A face made mostly of leucine, methionine and other water-avoiding side chains, with charged groups scattered among them, poses a double problem: a partner has to cover the oily surface without stranding a charge. The target is a bacterial ribbon-helix-helix domain-containing protein, and the binder is an 88-residue helical minibinder. All structures and binding effects here are computed, with no experimental measurement behind them.

Target: MDNETREAEAIGAGKAEKRRPRSIRFHDAEWERIEACAEKHSLAAAEFVRFAALSAVEAGPDTAARLAPLIETTFRAAHIMVTKMRTDMLDEDRGDELDELVAGARAQQDRLLGREPAEPDGRN

Starting binder: DDWAKFFLKIFKQFKKELKKLFKEFAKFTDDKEEIKSLKVLIKLVEKAVKALEKFIKDSKKGDDSKGEKKLDKKIVEIAIQIIALRIQ

Modelled complex:
């Protein structure tokens, strides 16, 4: 699964494949509601429908499955932000400070989750 | 900075939507560890919003690089903690 954004993931589906058109019939009032909602989210109506349908497939019928796409997107945004800031810190020769932050964050996660400390291997 | 404003907008949206869905999730699940993890995630997103707001405010004042580096560190700490929750 791609890692940067959901839109980048959708676009990078493969150079040899393209999205094929599909037809769905809507009453005019239904489509108007879809367009209004898409505009609120700064999306084209077709992209909004595609995103909503794929999200419903991933979320499934239970509440945990409905949360999963949102949690994954939150993680991806945090990862992008950390990547930018880690690059900036390394360019400023602050690698030791970065290592301390990583170790501290892992230890705090263990405490917040009530777990025994993991082996210090620096995976993240 | 433009990157900080971009992420602030995104994390504000995540805060709002995570809180809404968590309220529904907590009604229907007995998985206490997952509930605890989601509460921690929401708390970290709230902290990220506050840190980004402070970073943007301090950048407008033209603070010395010393103050800006301290705020960068806090944002990095919070973002790393969010990423670390993925292991759950």

Swaps are always in the binder, and the residues they contact belong to the target.

## Design 1

L21→E and K27→A alter helix 1, and R86→I alters helix 3. The start has no reliable pose, so its contacts are unknown. Once these swaps are in, predicted affinity is lower. The variant also lacks a reliable pose, and the start stays.

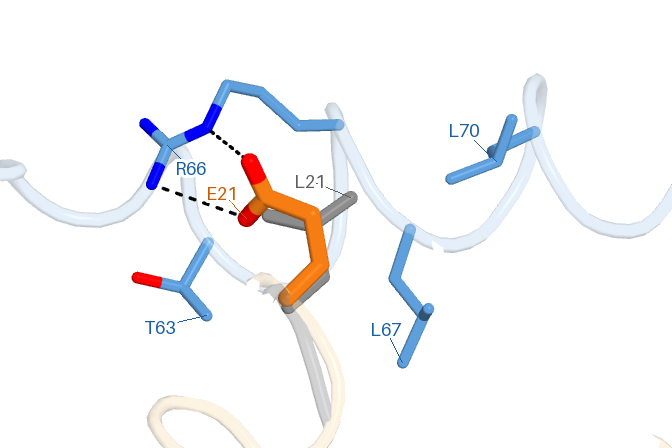
L21→E near target T63, R66, L67 and L70, the old binder overlaid on the new pose, with the old side chain gray, the new orange and target residues blue. In every panel, a dashed line is a polar contact in that particular model; the text follows the consensus of the predictions, so the two can differ.

## Design 2

L52→M sits in helix 2, D72→P and A79→K in helix 3. Predicted affinity goes down, and the pose remains uncertain. Proline may disturb the helix, but no contacts confirm a cause.

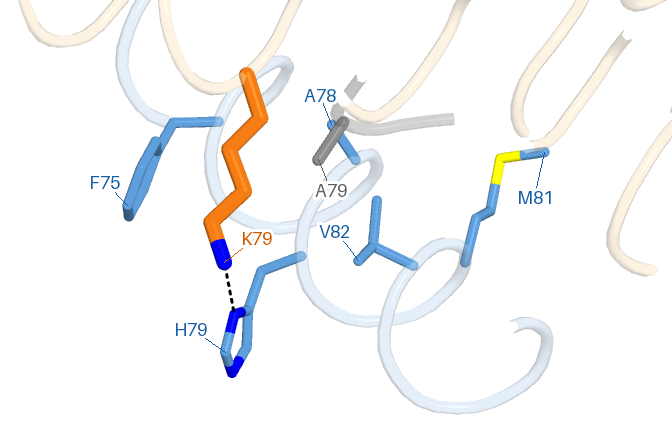
A79→K near target F75, A78, H79, M81 and V82.

## Design 3

K36→L and L38→M in helix 2 accompany A79→I. Carrying them, the binder forms a weaker modelled interaction than the start. Added hydrophobicity brings no dependable pose.

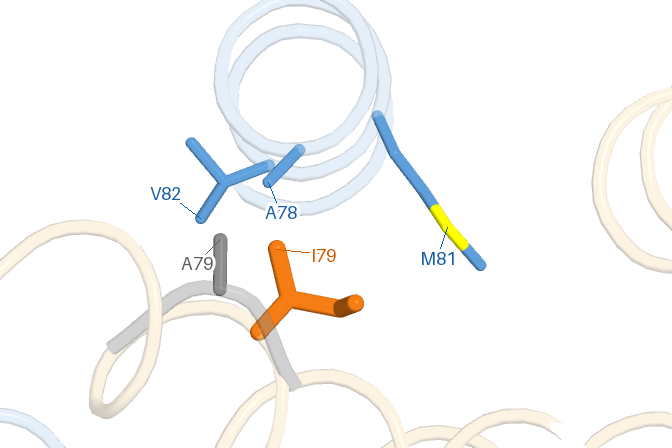
A79→I near target A78, M81 and V82.

## Design 4

F11→M and F25→Y change two helix 1 rings, while I83→S puts a small polar group on helix 3. The binder is expected to bind less strongly. With placement still unresolved, the reason is unknown.

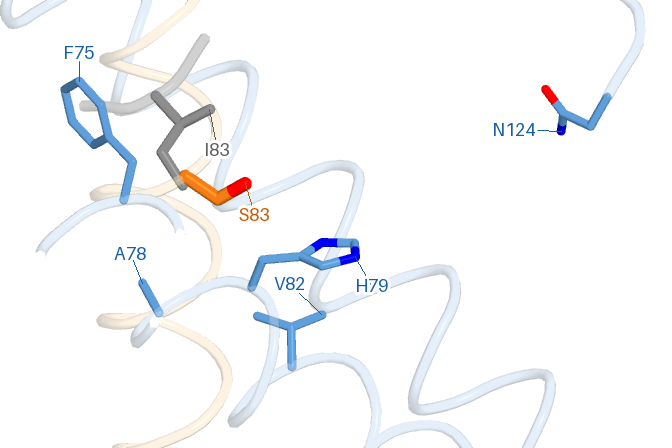
I83→S near target F75, A78, H79, V82 and N124.

## Design 5

Consider F7→Y in helix 1, with I82→F and L85→R in helix 3. Together they hurt predicted binding. Again there is no trustworthy interface to interpret, and the start remains the best design so far.

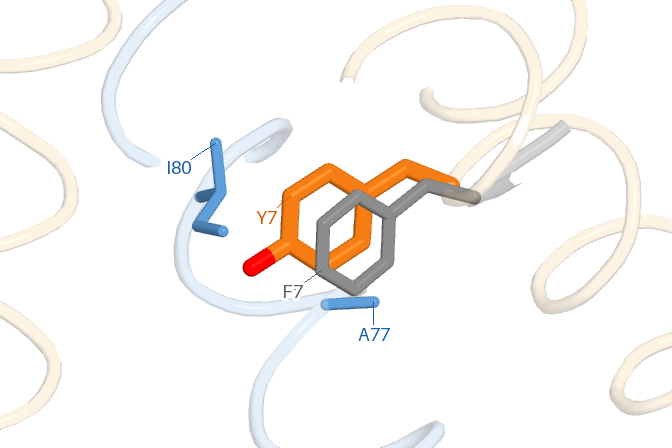
F7→Y near target A77 and I80, the old binder overlaid on the new pose.

## Design 6

F14→I trades a helix 1 ring for a branched chain, and D72→E lengthens a helix 3 acid. Computed affinity increases, and both swaps are kept.

A credible pose appears. Binder I14 rests on target T73 and T74. Binder E72 lies against M85 and forms a salt bridge with R94, despite nearby acids D88 and E92. A better fit at 14 or longer reach at 72 could be responsible.

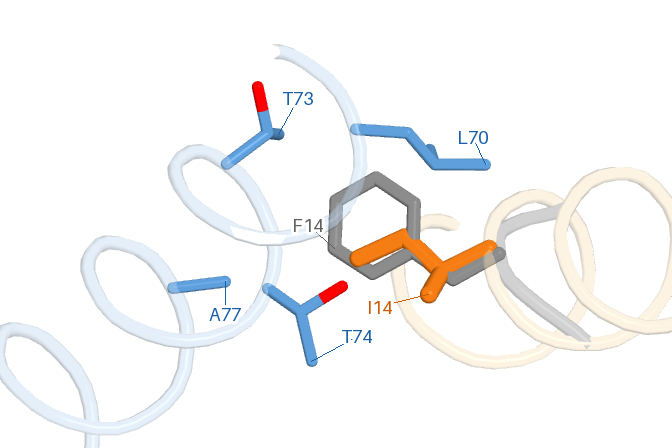
F14→I near target L70, T73, T74 and A77, the old binder overlaid on the new pose.

## Design 7

L21→E replaces a leucine lying on target R66 and L67, K27→A a lysine without lasting contact, and K73→N one that grazes R94, E97 and L101. With these in place, predicted affinity is higher, and all three carry forward.

E21 pairs with target R66 and touches L70, while N73 hydrogen-bonds to R94 and E97 and rests on L101. Binder F25 gains A64, and binder W3 loses M81. The polar pairings plausibly help. Design 1 shared the first two swaps, so their value may depend on the surrounding sequence.

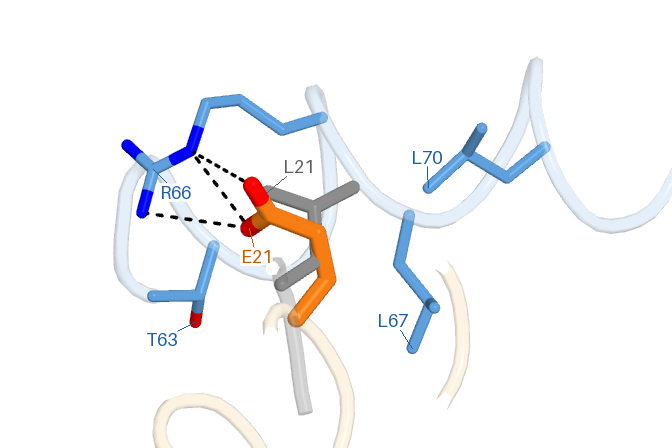
L21→E near target T63, R66, L67 and L70.

## Design 8

D30→G changes a loop residue with no stable contact. K69→R replaces a salt-bridge partner of target E92, and I83→M a residue nestled against A78, H79 and V82. Predicted affinity stays about the same, so none is kept.

R69 bridges to E97 instead, still near the like-charged R94, and binder E72 loses its bridge to R94. M83 keeps the same neighbours. The exchanges may roughly cancel.

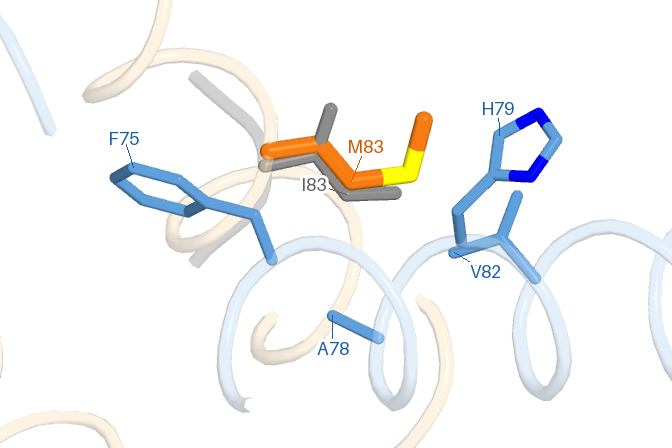
I83→M near target F75, A78, H79 and V82.

## Design 9

V45→F enlarges a helix 2 residue that brushes target T74, and L85→A shortens one resting on Q109 and L113. The modelled interaction is far weaker than that of the best design so far. The pose becomes unreliable, perhaps through crowding at 45, lost packing at 85, or both.

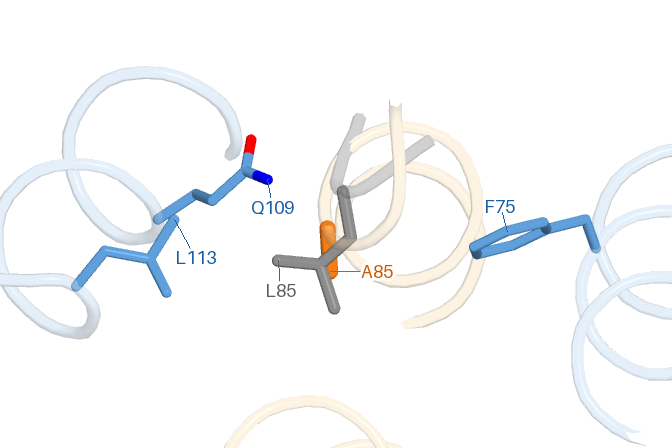
L85→A near target F75, Q109 and L113, the variant overlaid on the earlier pose.

## Design 10

A26→E changes a helix 1 position without steady contact. K43→Y replaces a helix 2 lysine skimming target L112, and A84→I an alanine whose contact is a backbone hydrogen bond with Q109. This binder is expected to bind more strongly and becomes the best design so far.

Y43 settles on L112, and I84 spans A105, R106 and Q109, while E26 stays unengaged. The extra buried surface probably outweighs the loss of binder E72's bridge to R94.

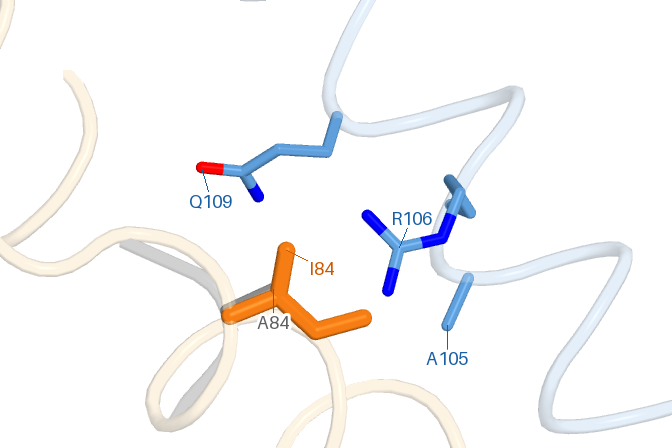
A84→I near target A105, R106 and Q109.

## Design 11

Take N73→Y, Q81→Y and L85→H. The asparagine hydrogen-bonds to target R94 and E97, the glutamine lies on A105 and Q108, and the leucine on Q109 and L113. The swaps badly hurt predicted binding.

Y73 reaches M89 and keeps a hydrogen bond only to E97. Y81 just brushes Q108, and H85 holds no contact. Gains elsewhere apparently cannot offset this loosening of helix 3.

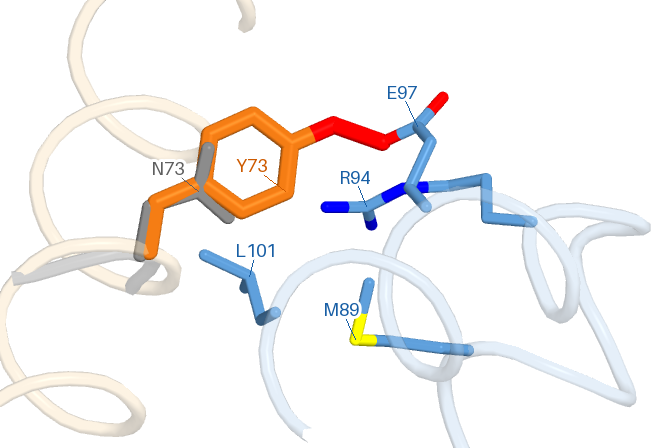
N73→Y near target M89, R94, E97 and L101, the old binder overlaid on the new pose.

## Design 12

I14→M alters the contact with target T73 and T74, E24→Q neutralizes a salt-bridge partner of R66, and Q81→D shortens the residue on A105 and Q108. Computed affinity roughly matches the best design so far, which stays.

M14 adds L70 and D81 hydrogen-bonds to Q109, possibly compensating for Q24, which only grazes A59 and T63.

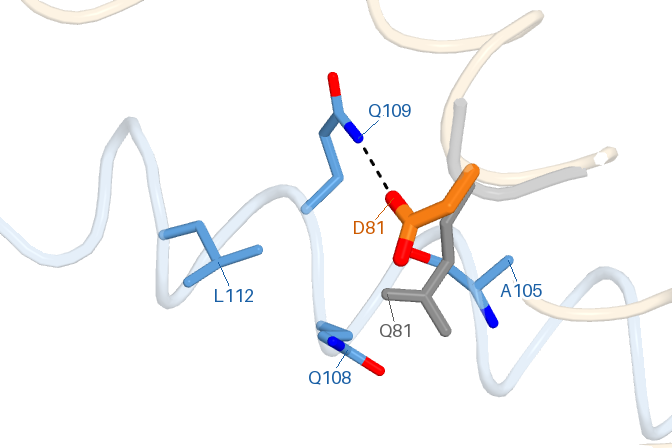
Q81→D near target A105, Q108, Q109 and L112.

## Design 13

F22→L shrinks a helix 1 ring that brushes target L67, and L85→K puts a charge in place of the leucine on Q109 and L113. Once both are in, predicted affinity is lower. L22 has no steady partner, and K85 retains only Q109. Uncovering hydrophobic L113 is a likely cost.

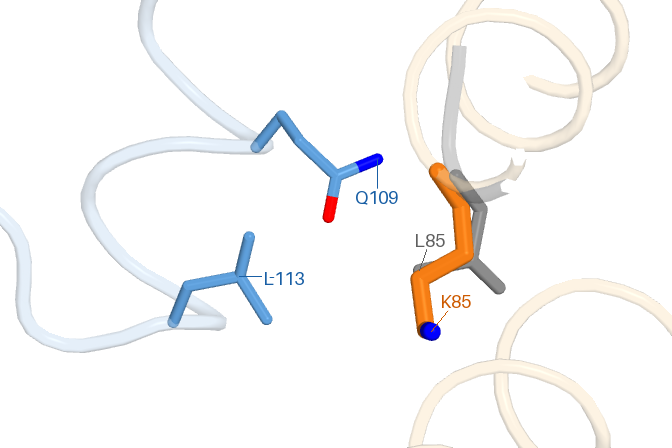
L85→K near target Q109 and L113.

## Design 14

E17→P changes a helix 1 residue on target L70, L41→E a helix 2 residue on I71 and T74, and L85→Y the contact with Q109 and L113. Predicted affinity falls sharply.

P17 keeps L70, E41 only I71, and Y85 only L113. A helix-breaking proline, an acid against isoleucine and a bulky ring could each contribute.

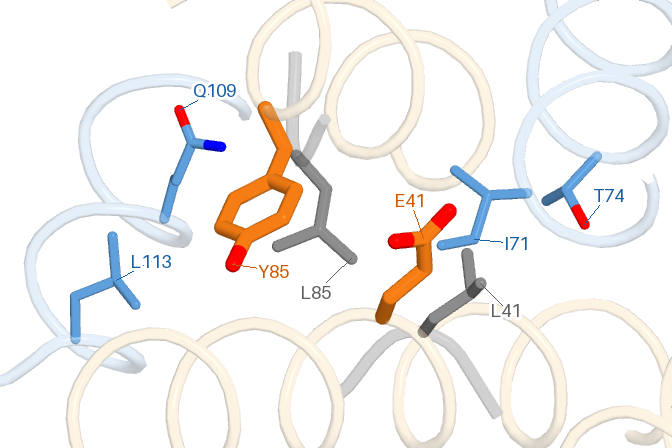
L41→E and L85→Y near target I71, T74, Q109 and L113.

## Design 15

On helix 3, K69→R replaces the partner of target E92, V76→L enlarges a residue on M85 and L101, and E77→V removes an acid lying on A105. The modelled interaction is stronger, and all three swaps stay.

R69 bridges to E97, L76 covers V82 and M85, and V77 covers L101 and A105. Binder L44 gains L112 and binder Q81 a hydrogen bond to Q109, while binder E72 leaves M85. Since K69→R was part of the level result in design 8, the hydrophobic pair is the likelier cause, though it is not tested alone.

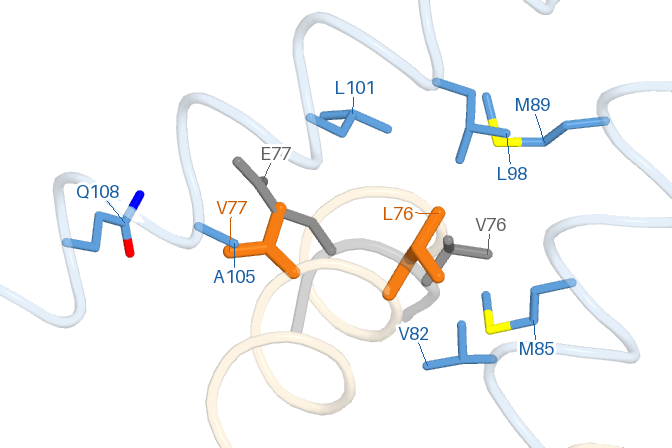
V76→L and E77→V near target V82, M85, M89, L98, L101, A105 and Q108.

## Design 16

T29→S changes a loop residue without steady contact, and A79→G trims one that grazes target A78, M81 and V82. The binder is expected to bind about as strongly, and neither swap is kept. G79 has the same faint contacts, suggesting the methyl adds little, though binder I84 loses A105.

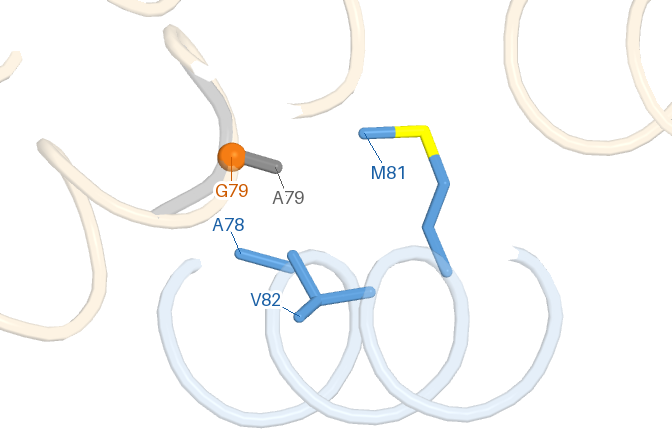
A79→G near target A78, M81 and V82.

## Design 17

Consider F28→V, at a helix 1 ring on target T63, with I83→M over A78, H79 and V82, and L85→V at L113. They hurt predicted binding.

M83 keeps its partners, but V28 and V85 only brush T63 and Q109 respectively. Binder L41 also loses T74, and binder I84 loses A105. The valines are probably too short.

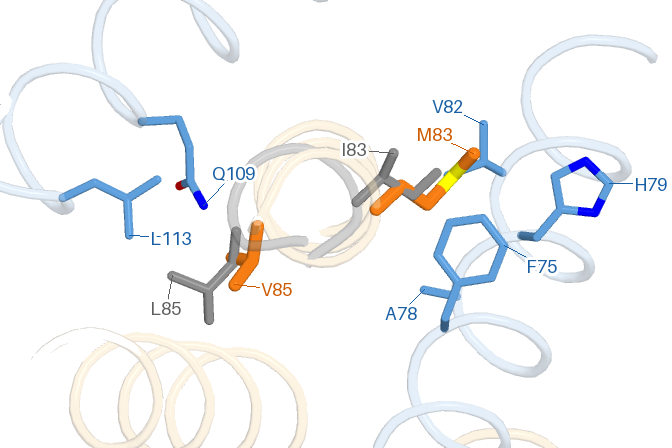
I83→M and L85→V near target F75, A78, H79, V82, Q109 and L113.

## Design 18

D30→G in the loop and A48→L in helix 2 change residues without lasting contacts, and I83→M changes the one on target A78, H79 and V82. Computed affinity is about level with the best design so far, and the swaps are dropped.

L48 reaches M81, and M83 keeps its neighbours. Binder F28 gains A56 while binder K36 loses L113, perhaps an even trade.

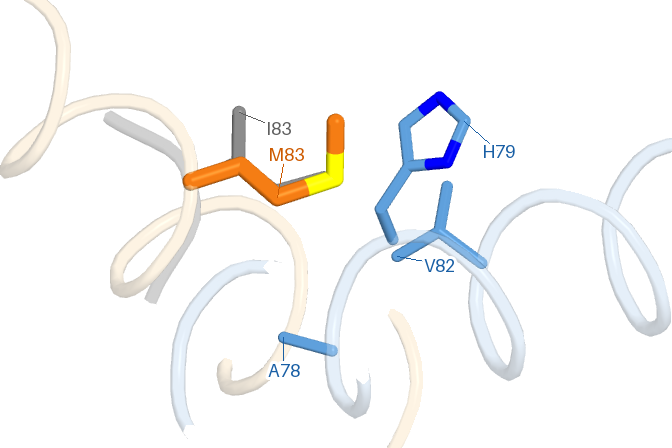
I83→M near target A78, H79 and V82.

## What the target wants

Design 15 is the overall best, with a confidently modelled interface and far better predicted binding than the start.

Final binder: DDWAKFFLKIFKQIKKELKKEFKEFEAFTDDKEEIKSLKVLIYLVEKAVKALEKFIKDSKKGDDSKGERKLENKILVIAIQIIILRIQ

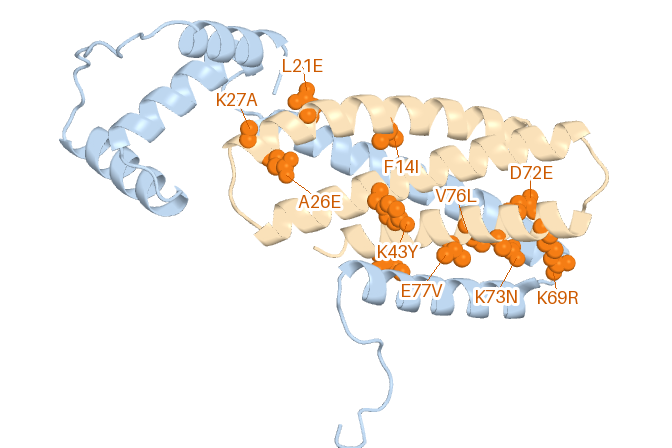
The final complex, target pale blue and binder pale orange, with side chains that differ from the start as orange spheres.

The predictions favor broad hydrophobic coverage from all three binder helices. On helix 1, the aromatic W3, F7, F11, F25 and F28, along with I14, follow the target from M85 back to T63. On helix 2, L38 and L41 cover target I71, while V40, Y43 and L44 gather on L112. On helix 3, aliphatic side chains at 76, 77, 80, 83 and 84 meet the patch around target V82, L101 and A105, and methionine appears tolerable at 83.

Polar groups are favored where they have partners: binder E21 with target R66, binder R69 and N73 with the target's E97 and R94 region, and binder Q81 with target Q109.

Leucine looks best at binder position 85, against target L113. Every design replacing it fares worse in the predictions, although each also carries other swaps. With the same caveat, the predictions argue against proline within helices, an acid at binder position 41, a bulky ring at 45 and a short side chain at 28.